# Fitting a nanobody to a charged sheet on a thioesterase

On this thioesterase superfamily protein from Halobacteriales, acidic and basic side chains share a stretch of β-sheet with greasy ones. A binder has to cover the nonpolar patches without stranding the neighboring charges away from water.

The target sequence: MTGPSKTSSERVLAETGLLSWLGITIVEESEGNAVLRLPHRKELTNPNGDTLHGGVLATLLDNAAGTALRTVLKDPETALYATTEMNLSYLRPATGDLRAEARVRRHGRSLAVIEVDIVSERTPGEWTTVVVGRASYYVDEGE

The starting nanobody: QVQLQESGGGLVQAGGSLRLSCAASGNTRSFRHMGWYRQAPGKEREFVAAIFSLGSTDYADSVKGRFTISRDNAKNTVYLQMNSLKPEDTAVYYCASLTDGYWGQGTQVTVSS

This is the structural model for those sequences.
């Protein structure tokens, strides 16, 4: 049975013009984990070739982390949360479609830490890790 | 620096099953995103399956529904369960670290008709 209603994260992606324009989609979201995709497009590349702009990768990391976080919030529609830090190590040029994998590392009283890897696939089966990183969030769920 | 050792290959009749193992040693930070590839004689090496650090997976169309990749992080080991084997699955199967680009030595799988 397919679920007709959108998750909080699906609504964020659909209703945010930047994210919708980037083509970010959710592959999986489940307790503490998220997998997102972003197809390679020429409009997203640096002027010197096929390498995706580093800001595109950072945007994907932030949204993958946010999607993972929302899966463990009591009520993601009403919780207050905001990114406080992002750390990215750019390991290799990203020249293909992107897949981001986010996992909540810590969900404390007011702080959440999410680890994110981004891999790129230029041709089928040719995966390359292009970013390892993490995001930290302030979290206030009330009560 | 990671060293990858495949095992579990062999000869099997069509329709049979095998389970391949890939044990990683050395730098375990490289045991994050792992894959299986295969190369039949005279052909290019081709993708079979990938498993990512969070456990999500990707498969070549030719093996979907028949092969299952899995991992045991405590043992730094990746598995490939191969069911409903066909003669066209005959190849040397290689384990690979997708982070570092390291490959194992390969294990032969031969499927007789």
């Amino acid at each position: 049975m397919t679920g007709p209603s959108k998750t909080s994260s699906e609504r964020v992606l659909a209703e945010t013009g930047l994210l919708s324009w980037l083509g970010i989609t959710i592959v999986e979201e489940s307790e503490g984990n998220a997998v997102l995709r972003l197809p390679h497009r020429k409009e997203l590349t640096n002027p010197n070739g096929d390498t995706l702009h580093g800001g595109v990768l950072a945007t994907l990391l932030d949204n993958a982390a946010g999607t993972a976080l929302r899966t463990v919030l009591k009520d993601p529609e009403t919780a207050l949360y905001a990114t406080t830090e992002m750390n990215l190590s750019y390991l290799r040029p990203a020249t293909g479609d992107l897949r981001a994998e986010a996992r909540v590392r810590r969900h404390g009283r007011s702080l959440a830490v999410i680890e994110v890897d981004i891999v790129s696939e230029r041709t089928p089966g040719e995966w390359t890790t292009v970013v390892v990183g993490r995001a930290s969030y302030y979290v206030d769920e009330g009560e | 620096q990671v060293q990858l050792q495949e095992s579990g290959g062999g000869l099997v009749q069509a329709g049979g099953s095998l389970r391949l193992s890939c044990a990683a040693s050395g730098n375990t930070r490289s045991f994050r995103h792992m894959g299986w590839y295969r190369q039949a004689p005279g052909k290019e090496r081709e993708f079979v399956a990938a498993i990512f650090s969070l456990g999500s997976t990707d498969y070549a169309d030719s093996v979907k529904g028949r092969f299952t990749i899995s991992r045991d992080n405590a043992k730094n080991t990746v598995y490939l369960q191969m069911n409903s084997l066909k003669p066209e699955d005959t190849a040397v199967y290689y384990c690979a670290s997708l982070t570092d680009g390291y490959w194992g030595q390969g294990t032969q799988v031969t499927v007789s008709s």

Every structure and outcome here is a model's best guess, and nothing has been measured. Numbering runs sequentially along each chain, without an antibody scheme.

Initially, the binder's Phe52 lies across target Arg99, Glu101, Val119 and Trp127, and its Arg32 pairs with target Asp117. Each change is made to the working design, the best so far, and stays only if it improves on it.

## 1. What does an aromatic ring do at position 98?

L98F makes predicted binding stronger and enters the working design. Like leucine, this CDR3 phenylalanine rests on target Trp127, but it adds a backbone-to-backbone hydrogen bond with target Thr129, which the binder's Thr99 now also engages. The flat ring may seat the loop better against the strand.

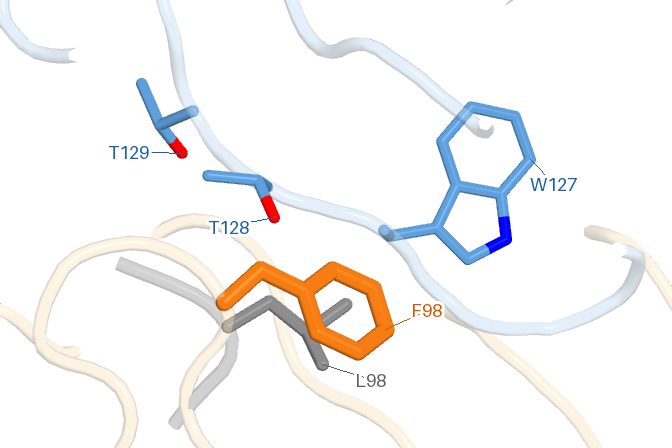
L98F beside target Trp127, Thr128 and Thr129, with the old side chain gray, the new one orange and target residues blue. Throughout, dashed lines are the polar contacts of just the one model drawn; only those that persist from model to model count as bonds in the text.

## 2. Can histidine stand in for Phe52?

F52H is predicted to bind far more weakly, and the model cannot place the binder reliably. In CDR2, phenylalanine covers target Val119 and Trp127 and reaches Arg99 and Glu101. A smaller, polar ring probably suits that partly greasy surface poorly.

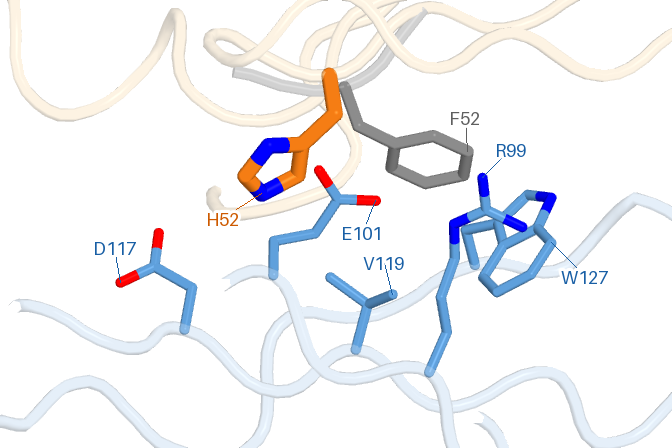
F52H laid onto the earlier pose, near target Arg99, Glu101, Val119 and Trp127.

## 3. How does methionine fare at position 98?

With F98M, the modelled interaction gets weaker. Methionine still touches target Trp127, but the backbone bond to Thr129 disappears, and the binder's His33 trades target Asp117 for Thr129. As with leucine, greasiness without a ring seems insufficient.

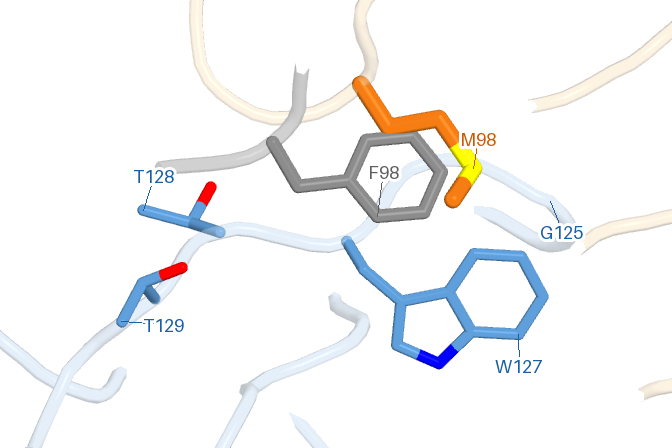
F98M near target Trp127, Thr128 and Thr129.

## 4. What happens when Gly101 becomes an acid?

G101E scores above the working design and is carried forward. Glycine makes no lasting contact from this CDR3 position, whereas glutamate forms salt bridges with target Arg92 and Arg122 and hydrogen-bonds to Thr128. It appears to supply a partner for positive charges within reach of the loop.

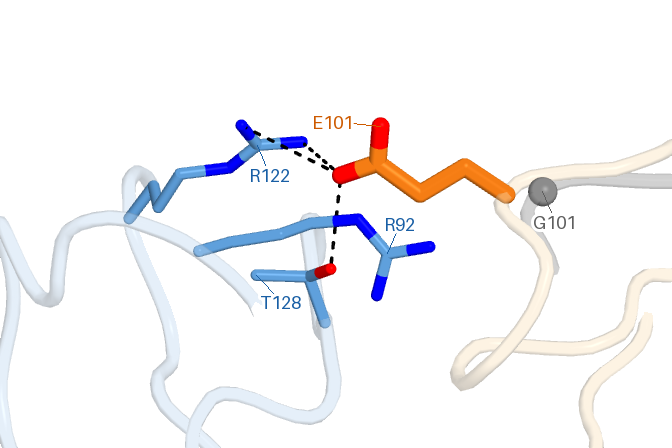
G101E with target Arg92, Arg122 and Thr128.

## 5. Does Asp58 need its charge?

D58N leaves the binder far less likely to bind, by the model, with no dependable placement. This CDR2 aspartate sits near target Glu121, so neutralizing it might have eased repulsion. The contacts do not explain the result.

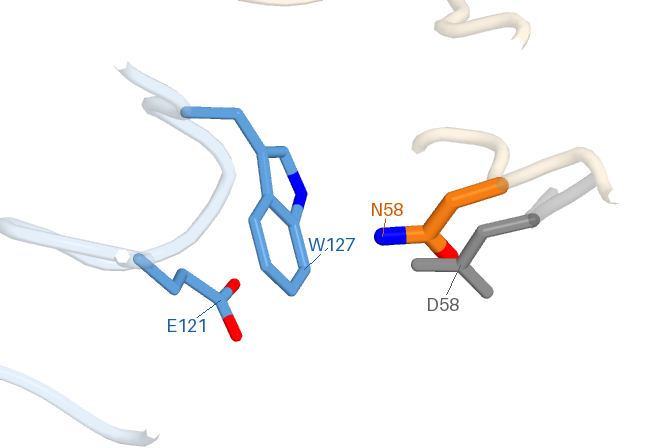
D58N near target Glu121 and Trp127.

## 6. What about a greasier residue at position 28?

T28I leaves predicted binding essentially unchanged and is set aside. Neither side chain keeps contact with the target from this part of CDR1, so its polarity presumably matters little.

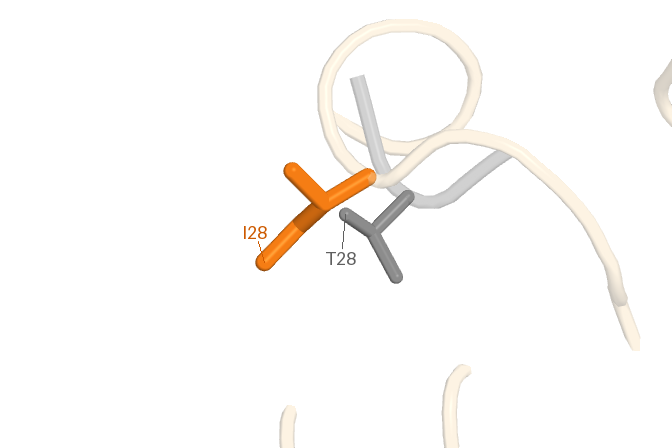
T28I, with no target residue close enough to draw.

## 7. Can tyrosine replace Arg32?

R32Y scores level with the working design, so arginine stays. The CDR1 salt bridge to target Asp117 gives way to tyrosine lying against Glu115 and hydrogen-bonding to it. The binder's Arg29 also pairs with that glutamate, perhaps compensating for the lost charge.

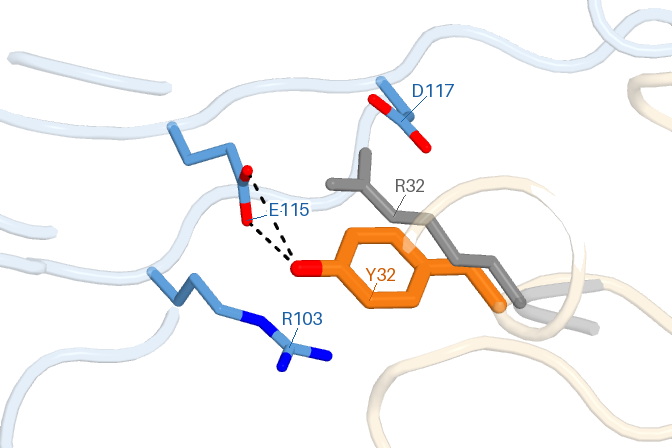
R32Y near target Arg103, Glu115 and Asp117.

## 8. How does arginine compare with His33?

H33R makes predicted binding much weaker, and no convincing complex emerges. This CDR1 histidine hydrogen-bonds to target Asp117 while nestling against Val119. Arginine could complement the acid, but is probably too long for the space.

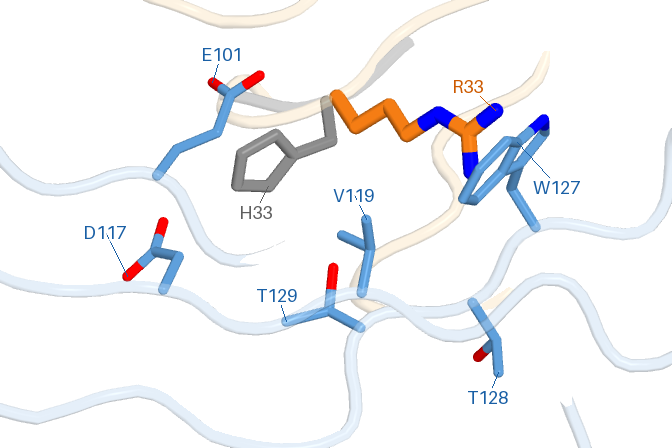
H33R laid onto the earlier pose, near target Asp117, Val119 and Trp127.

## 9. What if Thr99 is trimmed to alanine?

The modelled interaction gets much weaker with T99A. The CDR3 backbone still bonds to target Arg92, but the hydrogen bond and close fit against Thr129 both vanish. Threonine's side chain seems to help fasten the loop.

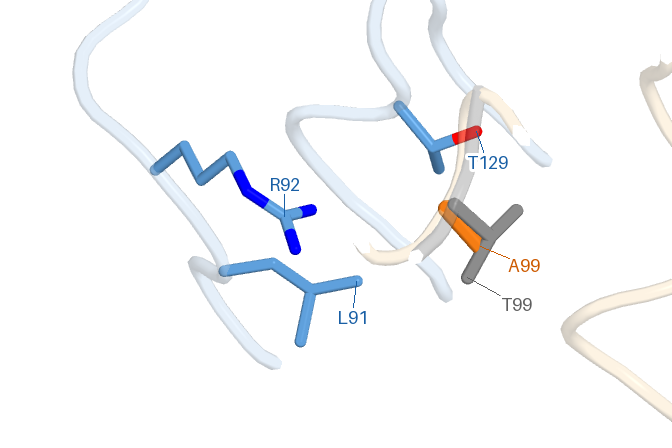
T99A beside target Leu91, Arg92 and Thr129.

## 10. Does a positive charge suit position 54?

L54R scores far below the working design, without a trustworthy pose. This CDR2 leucine lies against target Asn33, Glu101 and Arg103. Arginine would replace a compact nonpolar group with a long, charged one that Arg103 may repel.

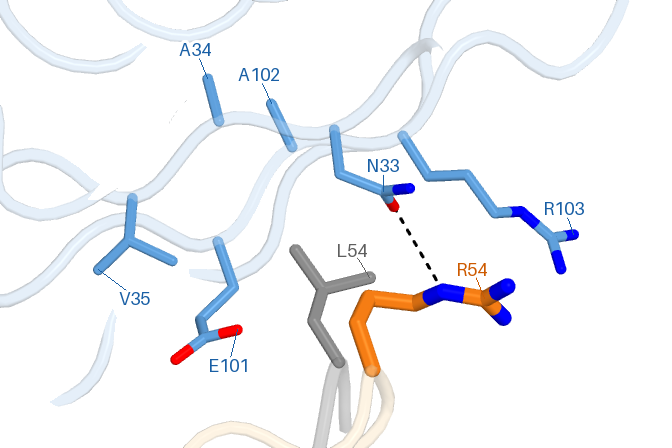
L54R near target Asn33, Glu101 and Arg103.

## 11. What follows from removing the Ser56 side chain?

S56G is predicted to bind more tightly and joins the working design. Serine's hydrogen bonds to target Arg99 and Glu101 go, leaving glycine just grazing Arg99, while the binder's Leu54 reaches target Val35. Extra room or backbone freedom may let CDR2 settle better, outweighing the lost bonds.

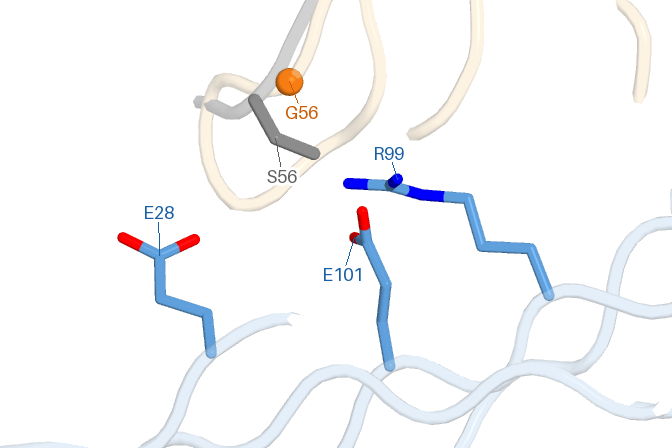
S56G near target Arg99 and Glu101.

## 12. How does a neutral amide do at position 54?

Predicted binding is far weaker with L54Q. Glutamine keeps the backbone bond to target Glu101 and adds another to Arg103, but leaves Asn33 and Val35. The binder shifts, and its Arg32 loses target Glu115. Together with the arginine result, this suggests a preference for nonpolar side chains.

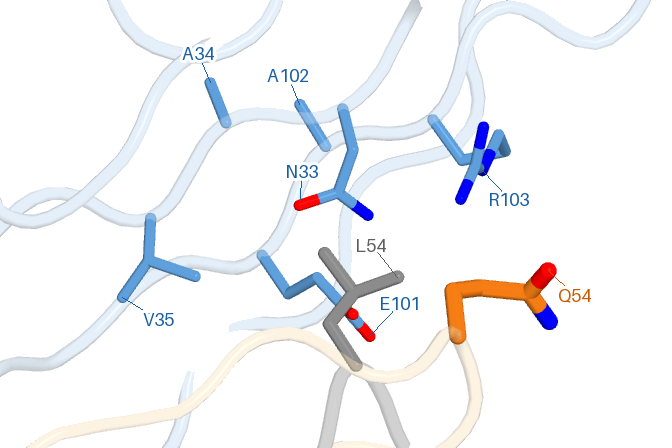
L54Q near target Asn33, Val35, Glu101 and Arg103.

## 13. Can valine substitute for Leu54?

L54V scores below the working design. Valine touches the same target residues, Asn33, Val35 and Glu101, and retains the backbone bond. The contacts offer no clear cause, though a shorter side chain may fill the space less well.

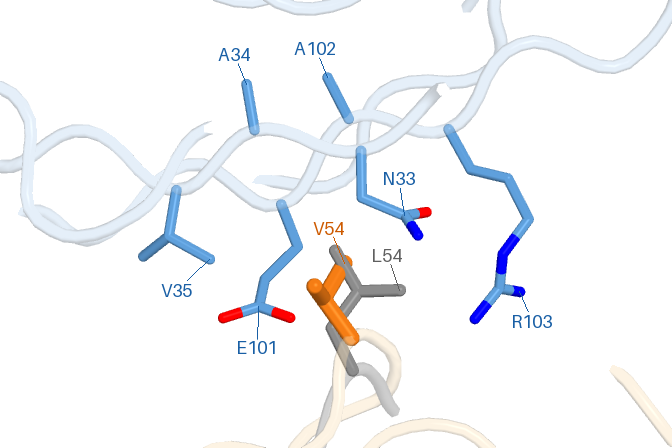
L54V beside target Asn33, Val35 and Glu101.

## 14. Is serine equivalent to Thr99?

T99S is predicted to bind more weakly. Serine keeps the hydrogen bond to target Thr129 but no longer fits snugly against it. The binder's Phe98 also loses its bond to target Thr128, and its Glu101 loses target Arg122. Since alanine fares worse still, both hydroxyl and methyl probably contribute.

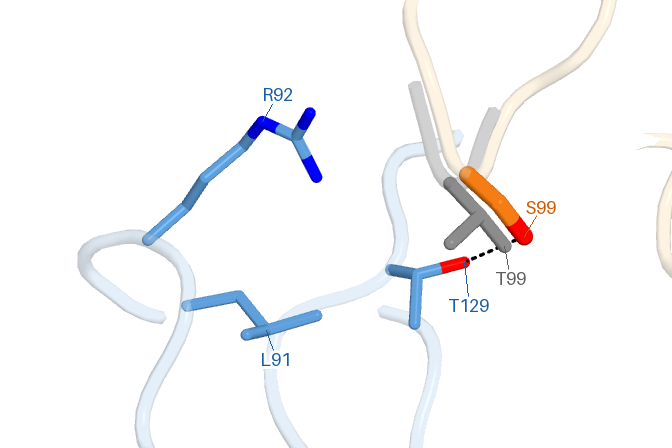
T99S beside target Leu91, Arg92 and Thr129.

## 15. What does aspartate do at position 56?

With G56D, the modelled interaction gets far weaker. Aspartate gains a salt bridge to target Arg99 but also approaches the negative target Glu101, and the binder's Leu54 loses target Val35. That contact is absent with serine too, so a side chain here may obstruct CDR2, with repulsion adding to the cost.

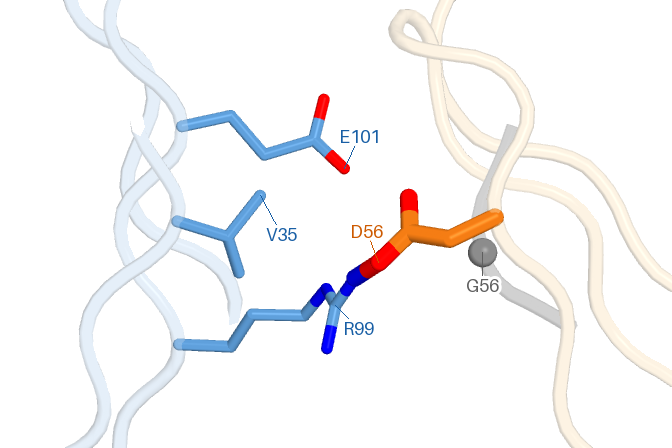
G56D near target Val35, Arg99 and Glu101.

## 16. Can glutamine take over from the binder's Glu101?

E101Q is much less likely to bind, by the model. Glutamine loses target Arg92, Arg122 and Thr128 and rests on Glu126 instead. The whole binder moves, pulling its His33 off target Asp117. Because glutamine and glutamate are similar in shape, charge is probably what anchors this position.

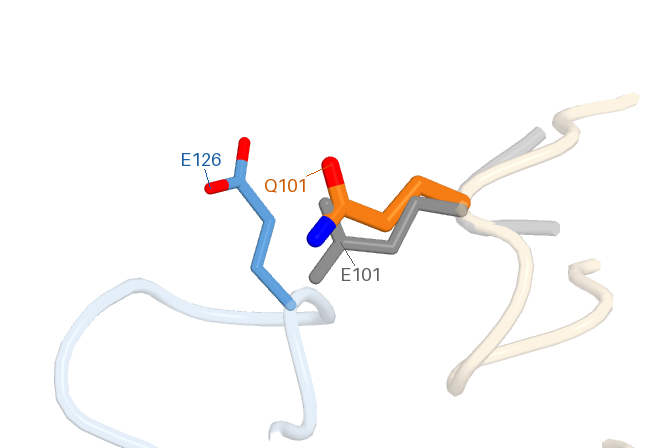
E101Q near target Glu126, with the old binder laid onto the new pose.

## 17. What does adding a hydroxyl to Phe98 do?

F98Y makes predicted binding far weaker, and the binder's placement becomes uncertain. Phenylalanine lies against target Trp127 and Thr128, with its backbone bonded to Arg92, Thr128 and Thr129. Tyrosine's polar tip may find neither room nor a partner there.

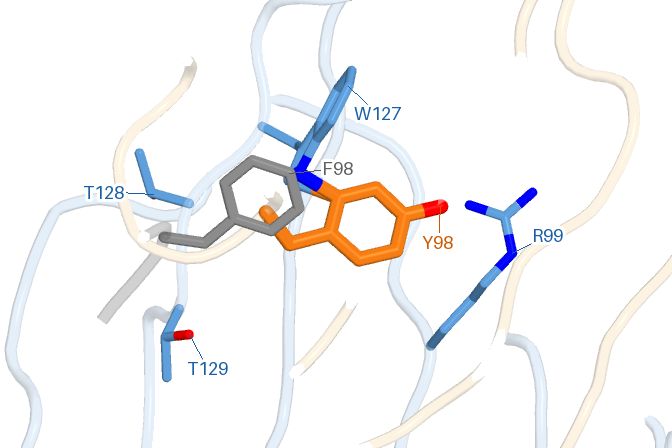
F98Y near target Trp127, Thr128 and Thr129.

## 18. How does threonine compare with Ala50?

A50T scores below the working design. This CDR2 alanine only brushes target Trp127, while threonine hydrogen-bonds to the Gly125 backbone. The binder's Tyr37 and Phe47 shift from target Gly125 and Trp127, respectively, to Glu126, suggesting that the added bulk disturbs the framework's fit.

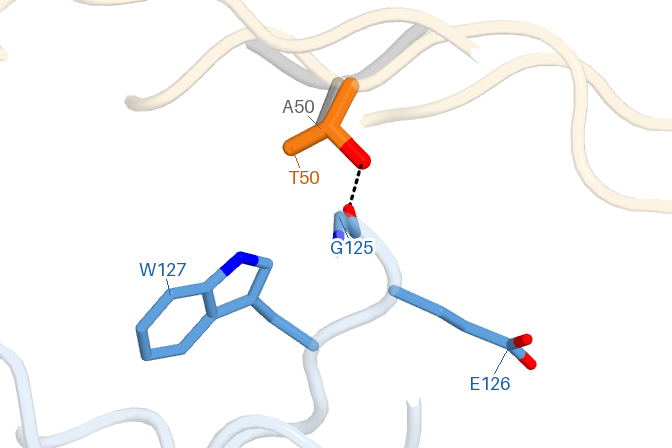
A50T near target Gly125, Glu126 and Trp127.

## What this target asks of a binder

The best design is L98F+G101E+S56G, with a confidently modelled interface and much stronger predicted binding than the start.

Its sequence: QVQLQESGGGLVQAGGSLRLSCAASGNTRSFRHMGWYRQAPGKEREFVAAIFSLGGTDYADSVKGRFTISRDNAKNTVYLQMNSLKPEDTAVYYCASFTDEYWGQGTQVTVSS

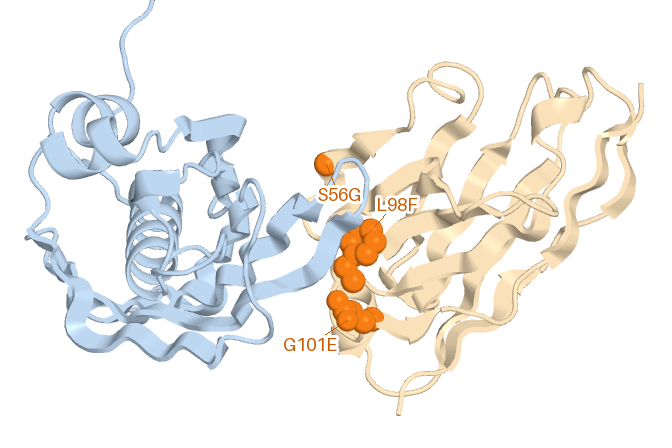
The final complex, with the target pale blue, the binder pale orange and the changed side chains as orange spheres.

The predictions favor phenylalanines at binder positions 52 and 98, both against target Trp127. In CDR3, they favor threonine at 99 against target Thr129 and glutamate at 101 to meet target Arg92 and Arg122. CDR2 does best with leucine at 54 by target Val35, glycine at 56, small alanine at 50 and, for unclear reasons, aspartate at 58. In CDR1, histidine at 33 suits target Asp117 and Val119, while positions 28 and 32 tolerate the changes tried.

The model argues against making the nonpolar contacts polar, shrinking Leu54 or Thr99, enlarging positions 33, 50 or 56, and neutralizing the binder's acids at 58 and 101. A new hydrogen bond or salt bridge seems worthwhile only if the surrounding fit survives.